Mutations in a nanobody against a bacterial response regulatory domain

A phenylalanine on a helix, flanked by a leucine and an asparagine and close to two aspartates, marks the site studied on this bacterial response regulatory domain-containing protein. All structures and binding effects were computed, and experiments might show otherwise.

Target sequence: MYRILIVDDNFENRQLLAEILREIAECDFAANGLEAVNAYNLSIKKNPYNLILLDIEMPGINGLEILKKIRESEKTAGIRLGEGVPIIIVTAYEKRFLEAFNYGCDDYVLKPIDPDILVKKIEQKMRI

Starting nanobody: QVQLQESGGGLVQAGGSLRLSCAASGITIENLLLAWYRQTPGKQRERIAIINRFGRAKYVDSVKGRFTISRDDAKNTMYLQMNSLIPEDTAVYYCNLILIVNGRETEFWGRGTQVTVSS

Computed backbone of the complex, before any changes:
Amino acid sequence: MYRILIVDDNFENRQLLAEILREIAECDFAANGLEAVNAYNLSIKKNPYNLILLDIEMPGINGLEILKKIRESEKTAGIRLGEGVPIIIVTAYEKRFLEAFNYGCDDYVLKPIDPDILVKKIEQKMRI
Amino acid sequence: QVQLQESGGGLVQAGGSLRLSCAASGITIENLLLAWYRQTPGKQRERIAIINRFGRAKYVDSVKGRFTISRDDAKNTMYLQMNSLIPEDTAVYYCNLILIVNGRETEFWGRGTQVTVSS
């Protein structure tokens, strides 16, 4: 069972993602940037997340800032870019992925979520 | 003025290799997302490779393992190494700089270079 952090401010979205992933992962949730960064920082000390799902289109919340802060925390901890936690963004637009990719995300899934595509992309990132 | 100049295109036999270059002026490519596109007659342009500011790249399946995008920020130039070429790779190849801020995209395009792969 993988450990996955789901970052999304919408309760129903988090529940949907957790249900899709119930066979492959134990999911933790964060509804905002503070919760996400705190959860990530605690995880690296105890039981690291295998992947983060980050919805970057949360109203009133800068999802790219969350991505940047997680990557900054990794840099401070001595983790090189490309060696950090896999981050897949959830977005309605491919061009949002392009911006996030330039700031260090690893992949994307388009809304509306296709469960088979989501699981496939997660498993691709879990390969060694 | 931003200008992108592709070079290195031409005619090559199937199985051969080409290296495309894209030199930028009027803009510094450091910290930008860079891409190569290609277009065959009657079809839409297709993005085939992107490379981020840290040198990490992604490719479409049809070129993965055969093509390599790279960047040399000191020379303000990006490259596309094209190996194991097949006739289906025949197209005009365009370099592209992508500036995306808060979802707003500004793109700069080269004029294109023809690659022709003969059987």
């Amino acid at each position: 069972m993988y450990r996955i952090l789901i970052v999304d401010d919408n309760f129903e979205n988090r529940q949907l993602l957790a249900e899709i992933l119930r066979e492959i992962a134990e999911c933790d949730f964060a509804a905002n940037g503070l919760e996400a960064v705190n959860a990530y920082n605690l995880s690296i000390k105890k039981n690291p997340y295998n992947l983060i799902l980050l919805d970057i289109e949360m109203p009133g919340i800068n999802g790219l800032e969350i991505l940047k802060k997680i990557r900054e925390s990794e840099k401070t901890a001595g983790i090189r870019l490309g060696e950090g936690v896999p981050i897949i963004i959830v977005t309605a637009y491919e061009k949002r992925f392009l911006e996030a990719f330039n700031y260090g995300c690893d992949d994307y899934v388009l809304k509306p979520i296709d469960p088979d595509i989501l699981v496939k992309k997660i498993e691709q990132k879990m390969r060694i | 003025q931003v200008q992108l100049q592709e070079s290195g295109g031409g005619l090559v036999q199937a199985g051969g290799s080409l290296r495309l270059s894209c030199a930028a002026s009027g803009i510094t490519i450091e910290n930008l997302l860079l891409a190569w596109y290609r277009q065959t007659p009657g079809k839409q342009r297709e993005r085939i490779a992107i490379i981020n500011r840290f040198g990490r790249a992604k490719y479409v399946d049809s070129v993965k393992g055969r093509f390599t995008i790279s960047r040399d920020d000191a020379k303000n130039t990006m490259y596309l190494q094209m190996n194991s070429l097949i006739p289906e790779d025949t197209a005009v190849y365009y370099c592209n700089l992508i500036l995306i801020v808060n979802g707003r995209e500004t793109e700069f395009w080269g004029r294109g270079t023809q690659v022709t792969v003969s059987s």

Numbering is sequential along each chain, without an antibody scheme. Mutated positions belong to the nanobody, and the residues they contact belong to the target.

The first variant combined N31D and R56A. N31 hydrogen-bonded through its backbone to target N102, while R56 lay against G82 and formed a salt bridge with D106. The predicted interface was about as stable as before. D31 kept the backbone bond and A56 met F101, suggesting that the salt bridge was dispensable in this setting.

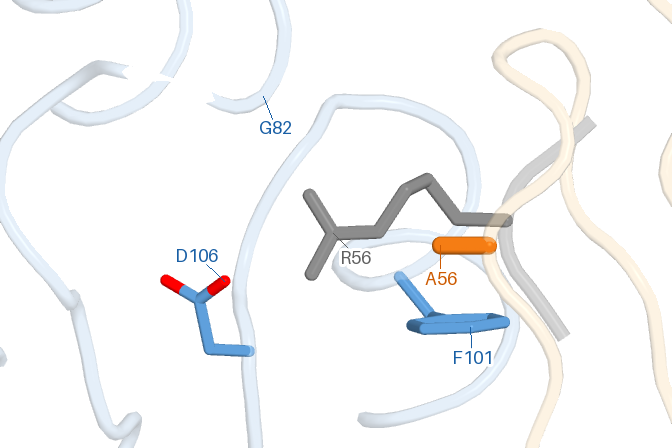
R56A near target G82, F101 and D106, with the old side chain gray, the new one orange and target residues blue. Only one of the repeated predictions is pictured each time, with dashes for its possible hydrogen bonds; a bond that most other predictions lack is treated as absent in the text.

A57Q and I100K replaced an alanine that grazed F101 and an isoleucine resting on L98 and E99. Scored against the target, this variant showed little change in predicted affinity. Q57 remained peripheral, and K100 formed a salt bridge with E99, perhaps offsetting the lost packing.

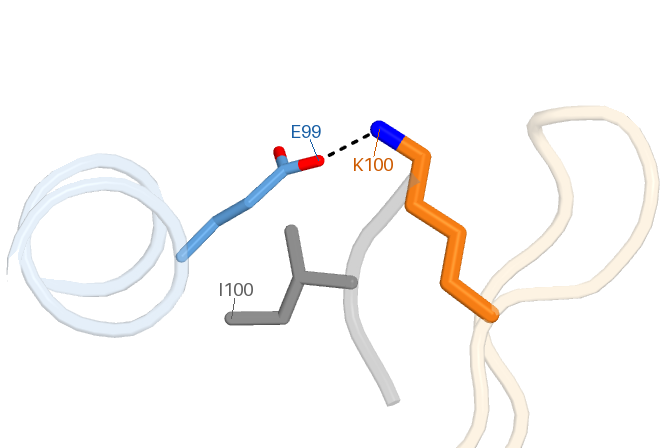
I100K beside target E99.

L32Y and N52Y altered a marginal contact with N102 and an asparagine that lay against F101 and hydrogen-bonded to its backbone. Binding was predicted to be far worse than for the best design so far. No reliable pose emerged, possibly because tyrosine was too bulky to reproduce the close polar contact of N52.

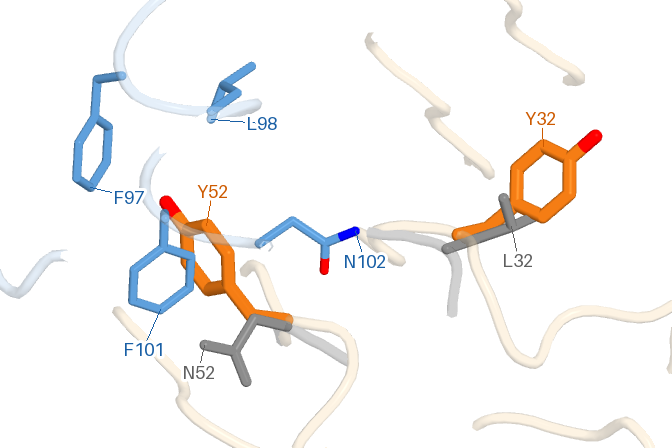
N52Y and L32Y on the earlier pose, near target F97, L98, F101 and N102.

R56Y, I98L, V101H and E105R came next. R56 contacted G82 and D106, I98 and E105 brushed L98 and K95 respectively, and V101 had no stable partner. The modelled interface was about equally stable. Y56 hydrogen-bonded to the backbones of L81 and G82, perhaps replacing the salt bridge. Nanobody L98 packed against target L98, R105 met K95, and H101 stayed free.

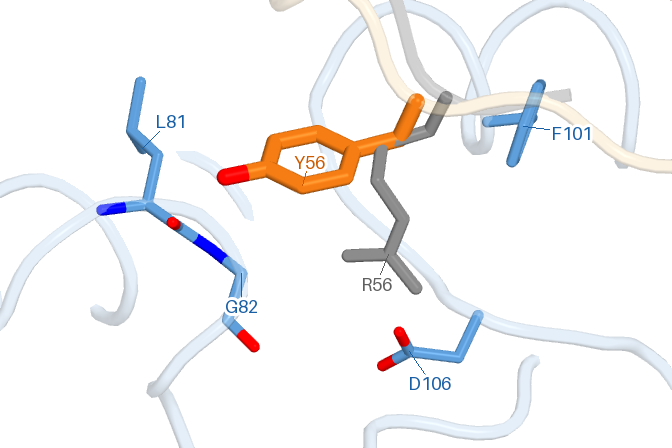
R56Y near target L81, G82, F101 and D106.

I50F and F54W enlarged residues that touched F101, and L81 and Y103, respectively. Predicted affinity was essentially unchanged. F50 reached both F97 and F101, while W54 moved against R71 and G104 and made a backbone hydrogen bond with G82. Nanobody L33 lost contact with N102, so gains and losses may have cancelled.

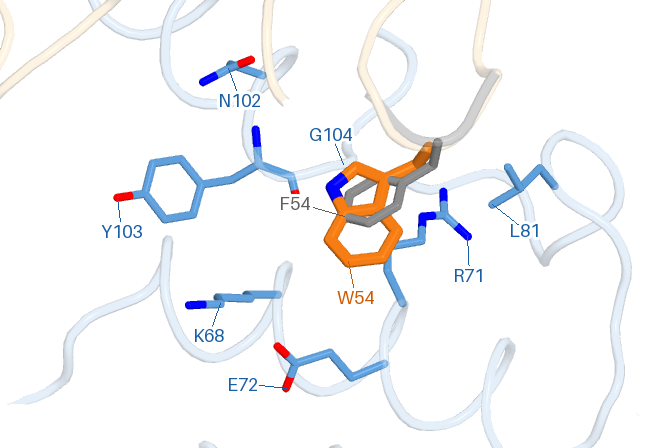
F54W near target R71, L81, Y103 and G104.

N52V, F54Y, I98L and N102M changed the hydrogen-bond partner of F101, the ring against L81 and Y103, and two residues skimming L98 and E99. Predicted binding fell far below that of the best design so far. The variant had no dependable pose. Valine cannot make the side-chain hydrogen bond of N52, one possible cause among four mutations.

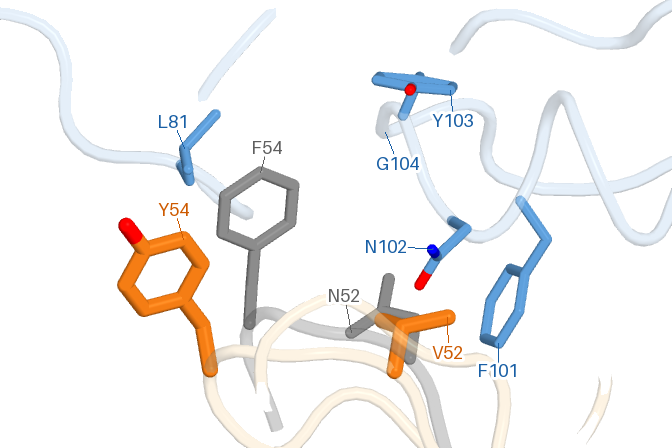
F54Y and N52V on the earlier pose, near target L81, F101, N102 and Y103.

L32I, I50A, R53L and F54H were tested together. L32 grazed N102, I50 covered F101, R53 packed and backbone-bonded with N102, and F54 touched L81 and Y103. The computed interface was much less stable. H54 gained hydrogen bonds to G82 and Y103, but L53 lost its hold on N102 and I32 made no lasting contact. A50 still met F101, though probably with less surface buried.

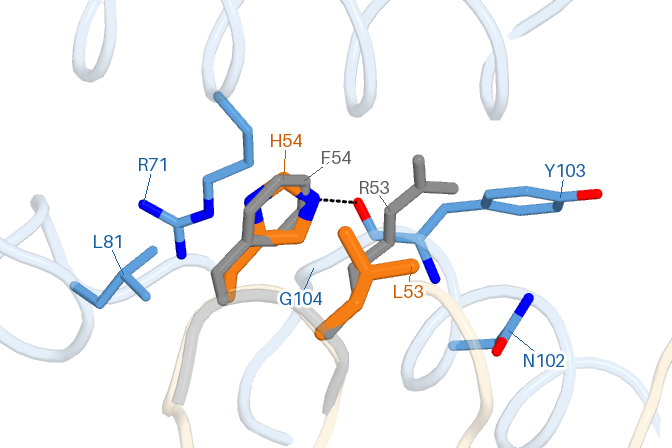
F54H and R53L near target R71, L81, N102, Y103 and G104.

L33R, F54Y, R56T and K58V spanned the site. L33 rested on L98, F101 and N102, F54 on L81 and Y103, and R56 on G82 and D106, while K58 lay across F97 and F101 and paired with D107. The model indicated a large loss in affinity. The nanobody adopted a different pose, with R33 bonding to the F101 and C105 backbones and Y54 displaced to P86 and I128. A charge at position 33 may have suited the original nonpolar patch poorly.

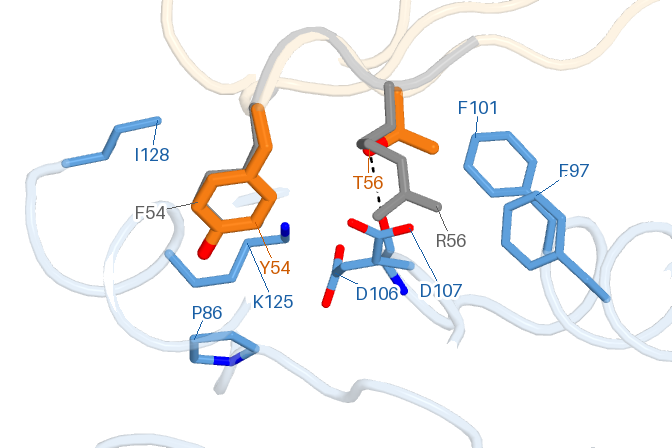
F54Y and R56T near target P86, F97, D106, K125 and I128.

L33R was then paired with R56H, replacing the leucine on L98, F101 and N102 and the arginine that bridged to D106. Binding was expected to be far weaker than for the best design so far. No pose was well defined. Because alanine and tyrosine had been tolerated at position 56, L33R was the likelier cause.

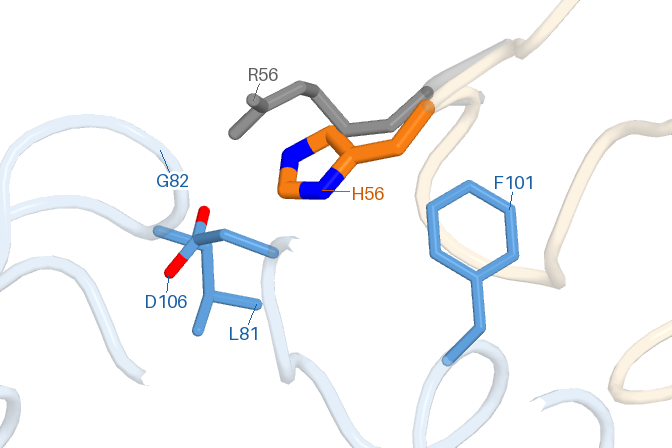
R56H on the earlier pose, near target L81, G82, F101 and D106.

N52L and R56H removed the side chains that bonded to the F101 backbone and to D106. The predicted interface was much less stable. No convincing pose was found. Leucine approximates asparagine in size but lacks its amide, which pointed to the hydrogen bond, although R56H could have contributed.

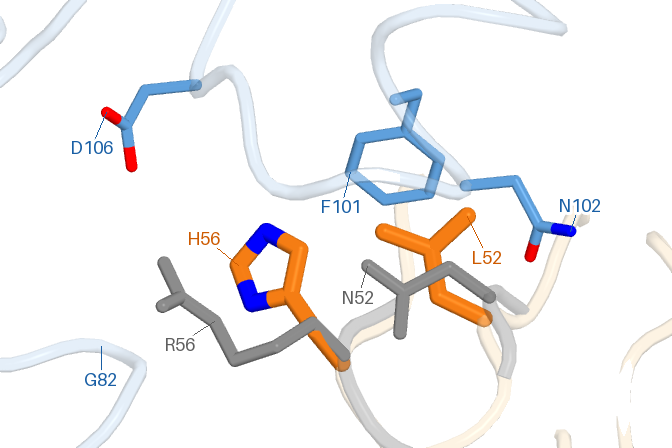
R56H and N52L on the earlier pose, near target G82, F101, N102 and D106.

N31D returned with K58I. N31 backbone-bonded to N102, and K58 touched F97, F101 and D107 but lay near the like charge of K125. The variant gained predicted affinity, and both mutations were carried forward. I58 packed against F97, F101 and D107, D31 only grazed N102, and nanobody I100 reached N102. Nonpolar packing without the repulsion may have outweighed the lost salt bridge.

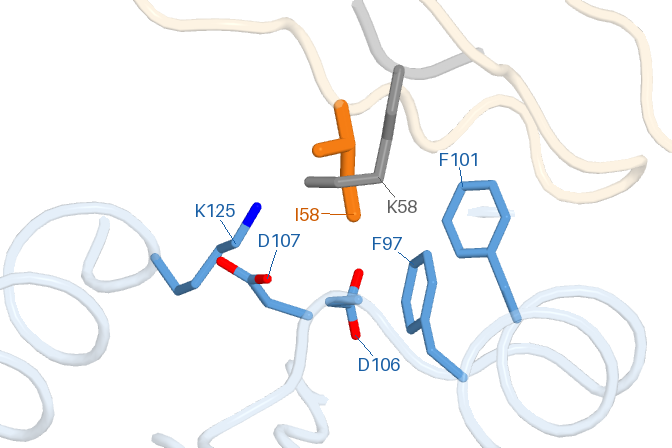
K58I near target F97, F101, D107 and K125.

On this background, N52L and R56Q replaced the partner of the F101 backbone and an arginine now bonded to G82, G84 and D106. Predicted binding was far poorer than for the best design so far. The pose was again unresolved, consistent with a need for N52, although that position was never mutated alone.

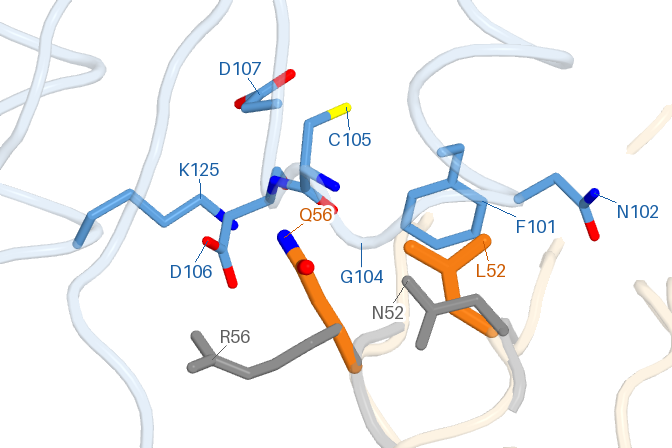
R56Q and N52L on the earlier pose, near target F101, N102, D106 and D107.

F54W and G55H changed a ring now touching R71, L81, Y103 and G104, and a glycine without a steady partner. The modelled interface became more stable, and both mutations were kept. W54 made a backbone hydrogen bond with G82, and H55 packed against L81. F54W had been neutral alongside I50F, so H55 may have helped by covering the leucine that tryptophan left.

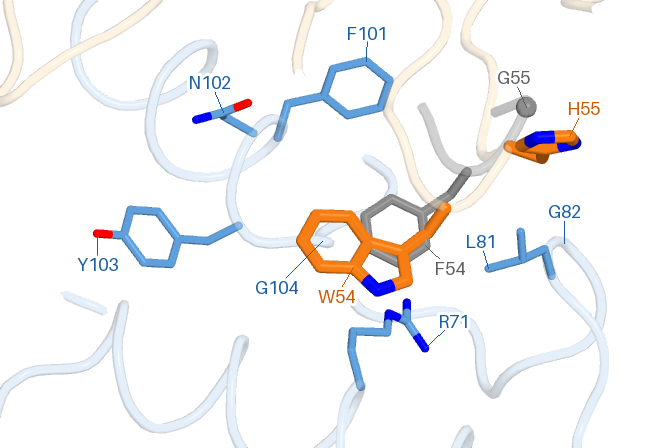
F54W and G55H near target R71, L81, G82 and G104.

D31G and R56K altered a slight contact with N102 and the arginine bonded to G82, G84 and D106. The result was a large predicted loss in affinity. K56 retained the salt bridge and the G82 bond but not the G84 bond, while W54 lost its bond to G82 and H55 left L81. Arginine's branched head may have organized this remodelled loop, though glycine could also have loosened CDR1.

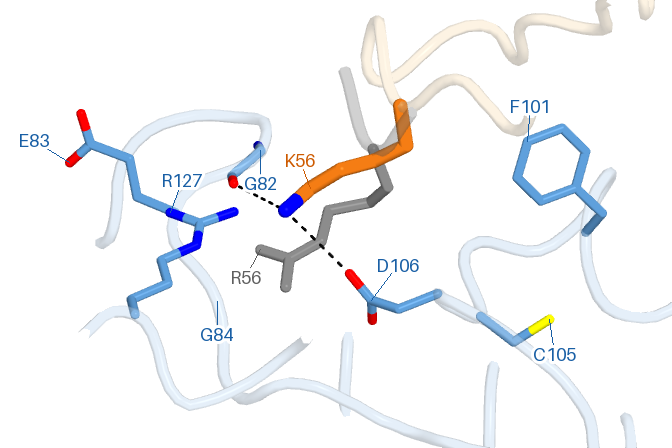
R56K near target G82, G84 and D106.

A57Y, I58K, I98V and E105D followed. A57 grazed F101, I58 covered F97 and F101, I98 had no stable partner, and E105 brushed L98. Predicted binding surpassed that of the best design so far, and all four were retained. Y57 hydrogen-bonded through its backbone to K125, and K58 regained the D107 salt bridge, though now near K121. V98 and D105 stayed peripheral, so the benefit probably arose in CDR2.

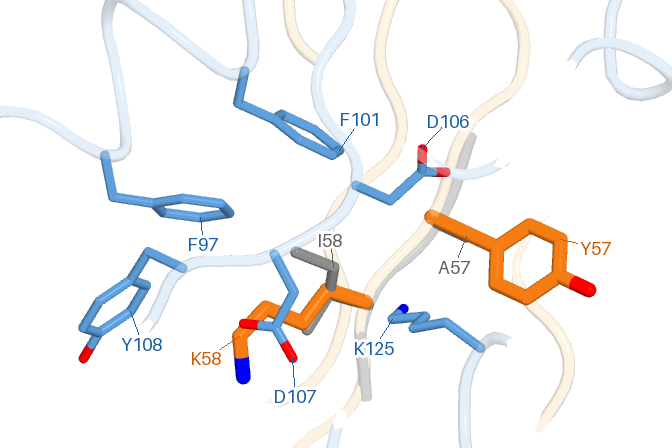
I58K and A57Y near target F97, F101, D107 and K125.

H55L and I100N replaced residues lying against L81, and against L98 and N102, respectively. The computed interface was less stable. L55 still met L81, but N100 barely reached N102, and nanobody L33 lost L98 and N102. The small polar residue at position 100 may have undermined this shared packing.

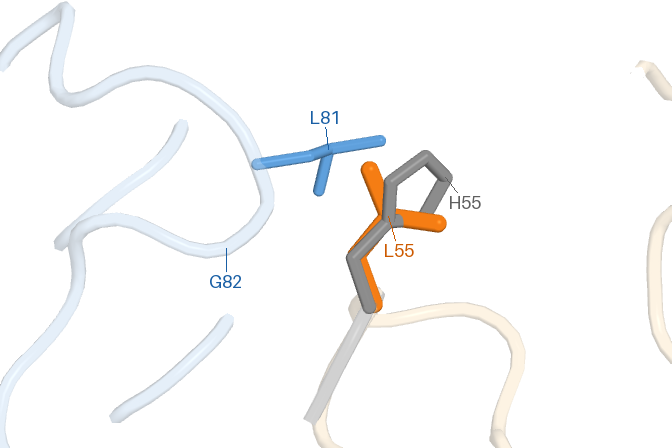
H55L beside target L81 and G82.

T28S, H55G, R56A and Y57A changed a noncontacting threonine and the residues engaging L81, G82, G84, D106 and K125. Predicted affinity dropped sharply. The pose shifted, the smaller residues at most grazed F101, and nanobody W54 and K64 lost hydrogen bonds to G82 and Q124. R56A had been tolerated earlier, so the loss probably reflected stripping three neighboring side chains together.

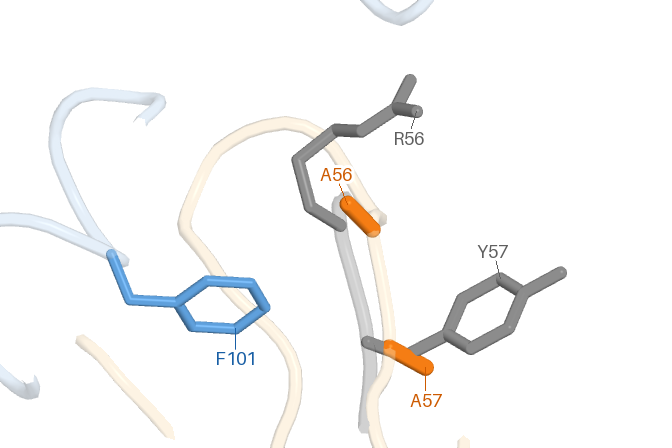
R56A and Y57A near target F101.

Y57N and G103V replaced the tyrosine backbone-bonded to K125 and a glycine skimming E99. Binding was predicted to be worse than for the best design so far. N57 only brushed F101, D106 and K125, and V103 made no steady contact. The tyrosine ring may have positioned its backbone for that bond, although G103V could share the blame.

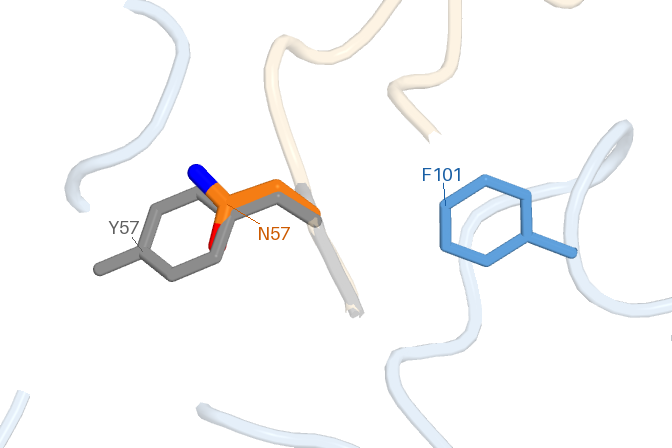
Y57N near target F101.

The best design overall carried N31D, F54W, G55H, A57Y, I98V and E105D, with position 58 restored to lysine. It was predicted to bind far better than the starting nanobody, with a confidently modelled interface.

Final nanobody: QVQLQESGGGLVQAGGSLRLSCAASGITIEDLLLAWYRQTPGKQRERIAIINRWHRYKYVDSVKGRFTISRDDAKNTMYLQMNSLIPEDTAVYYCNLVLIVNGRDTEFWGRGTQVTVSS

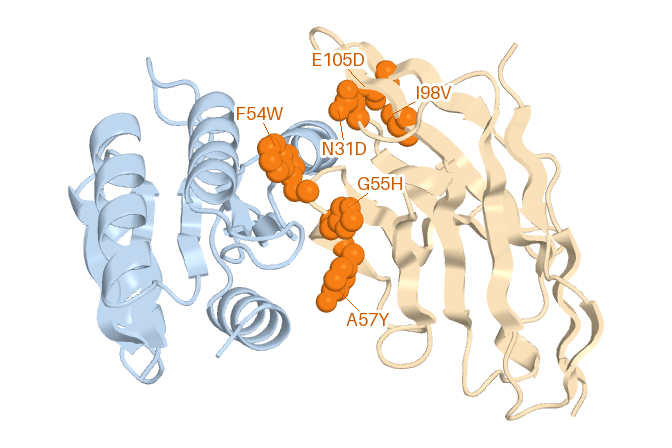
The final complex, with the target pale blue, the nanobody pale orange and side chains that differ from the start as orange spheres.

The predictions favored nonpolar nanobody residues at positions 33, 50 and 100 over target L98, F101 and N102, with N52 hydrogen-bonding to the F101 backbone. Around this core they favored W54 against R71 and G104, H55 on L81, R56 reaching G82, G84 and D106, and Y57 with its backbone bonded to K125. Position 58 accepted isoleucine or lysine against F97, depending on its neighbors. They disfavored variants that replaced N52, put arginine at 33 or asparagine at 100, or shortened residues 55 to 57 in the remodelled loop, although each preference was inferred from combined mutations.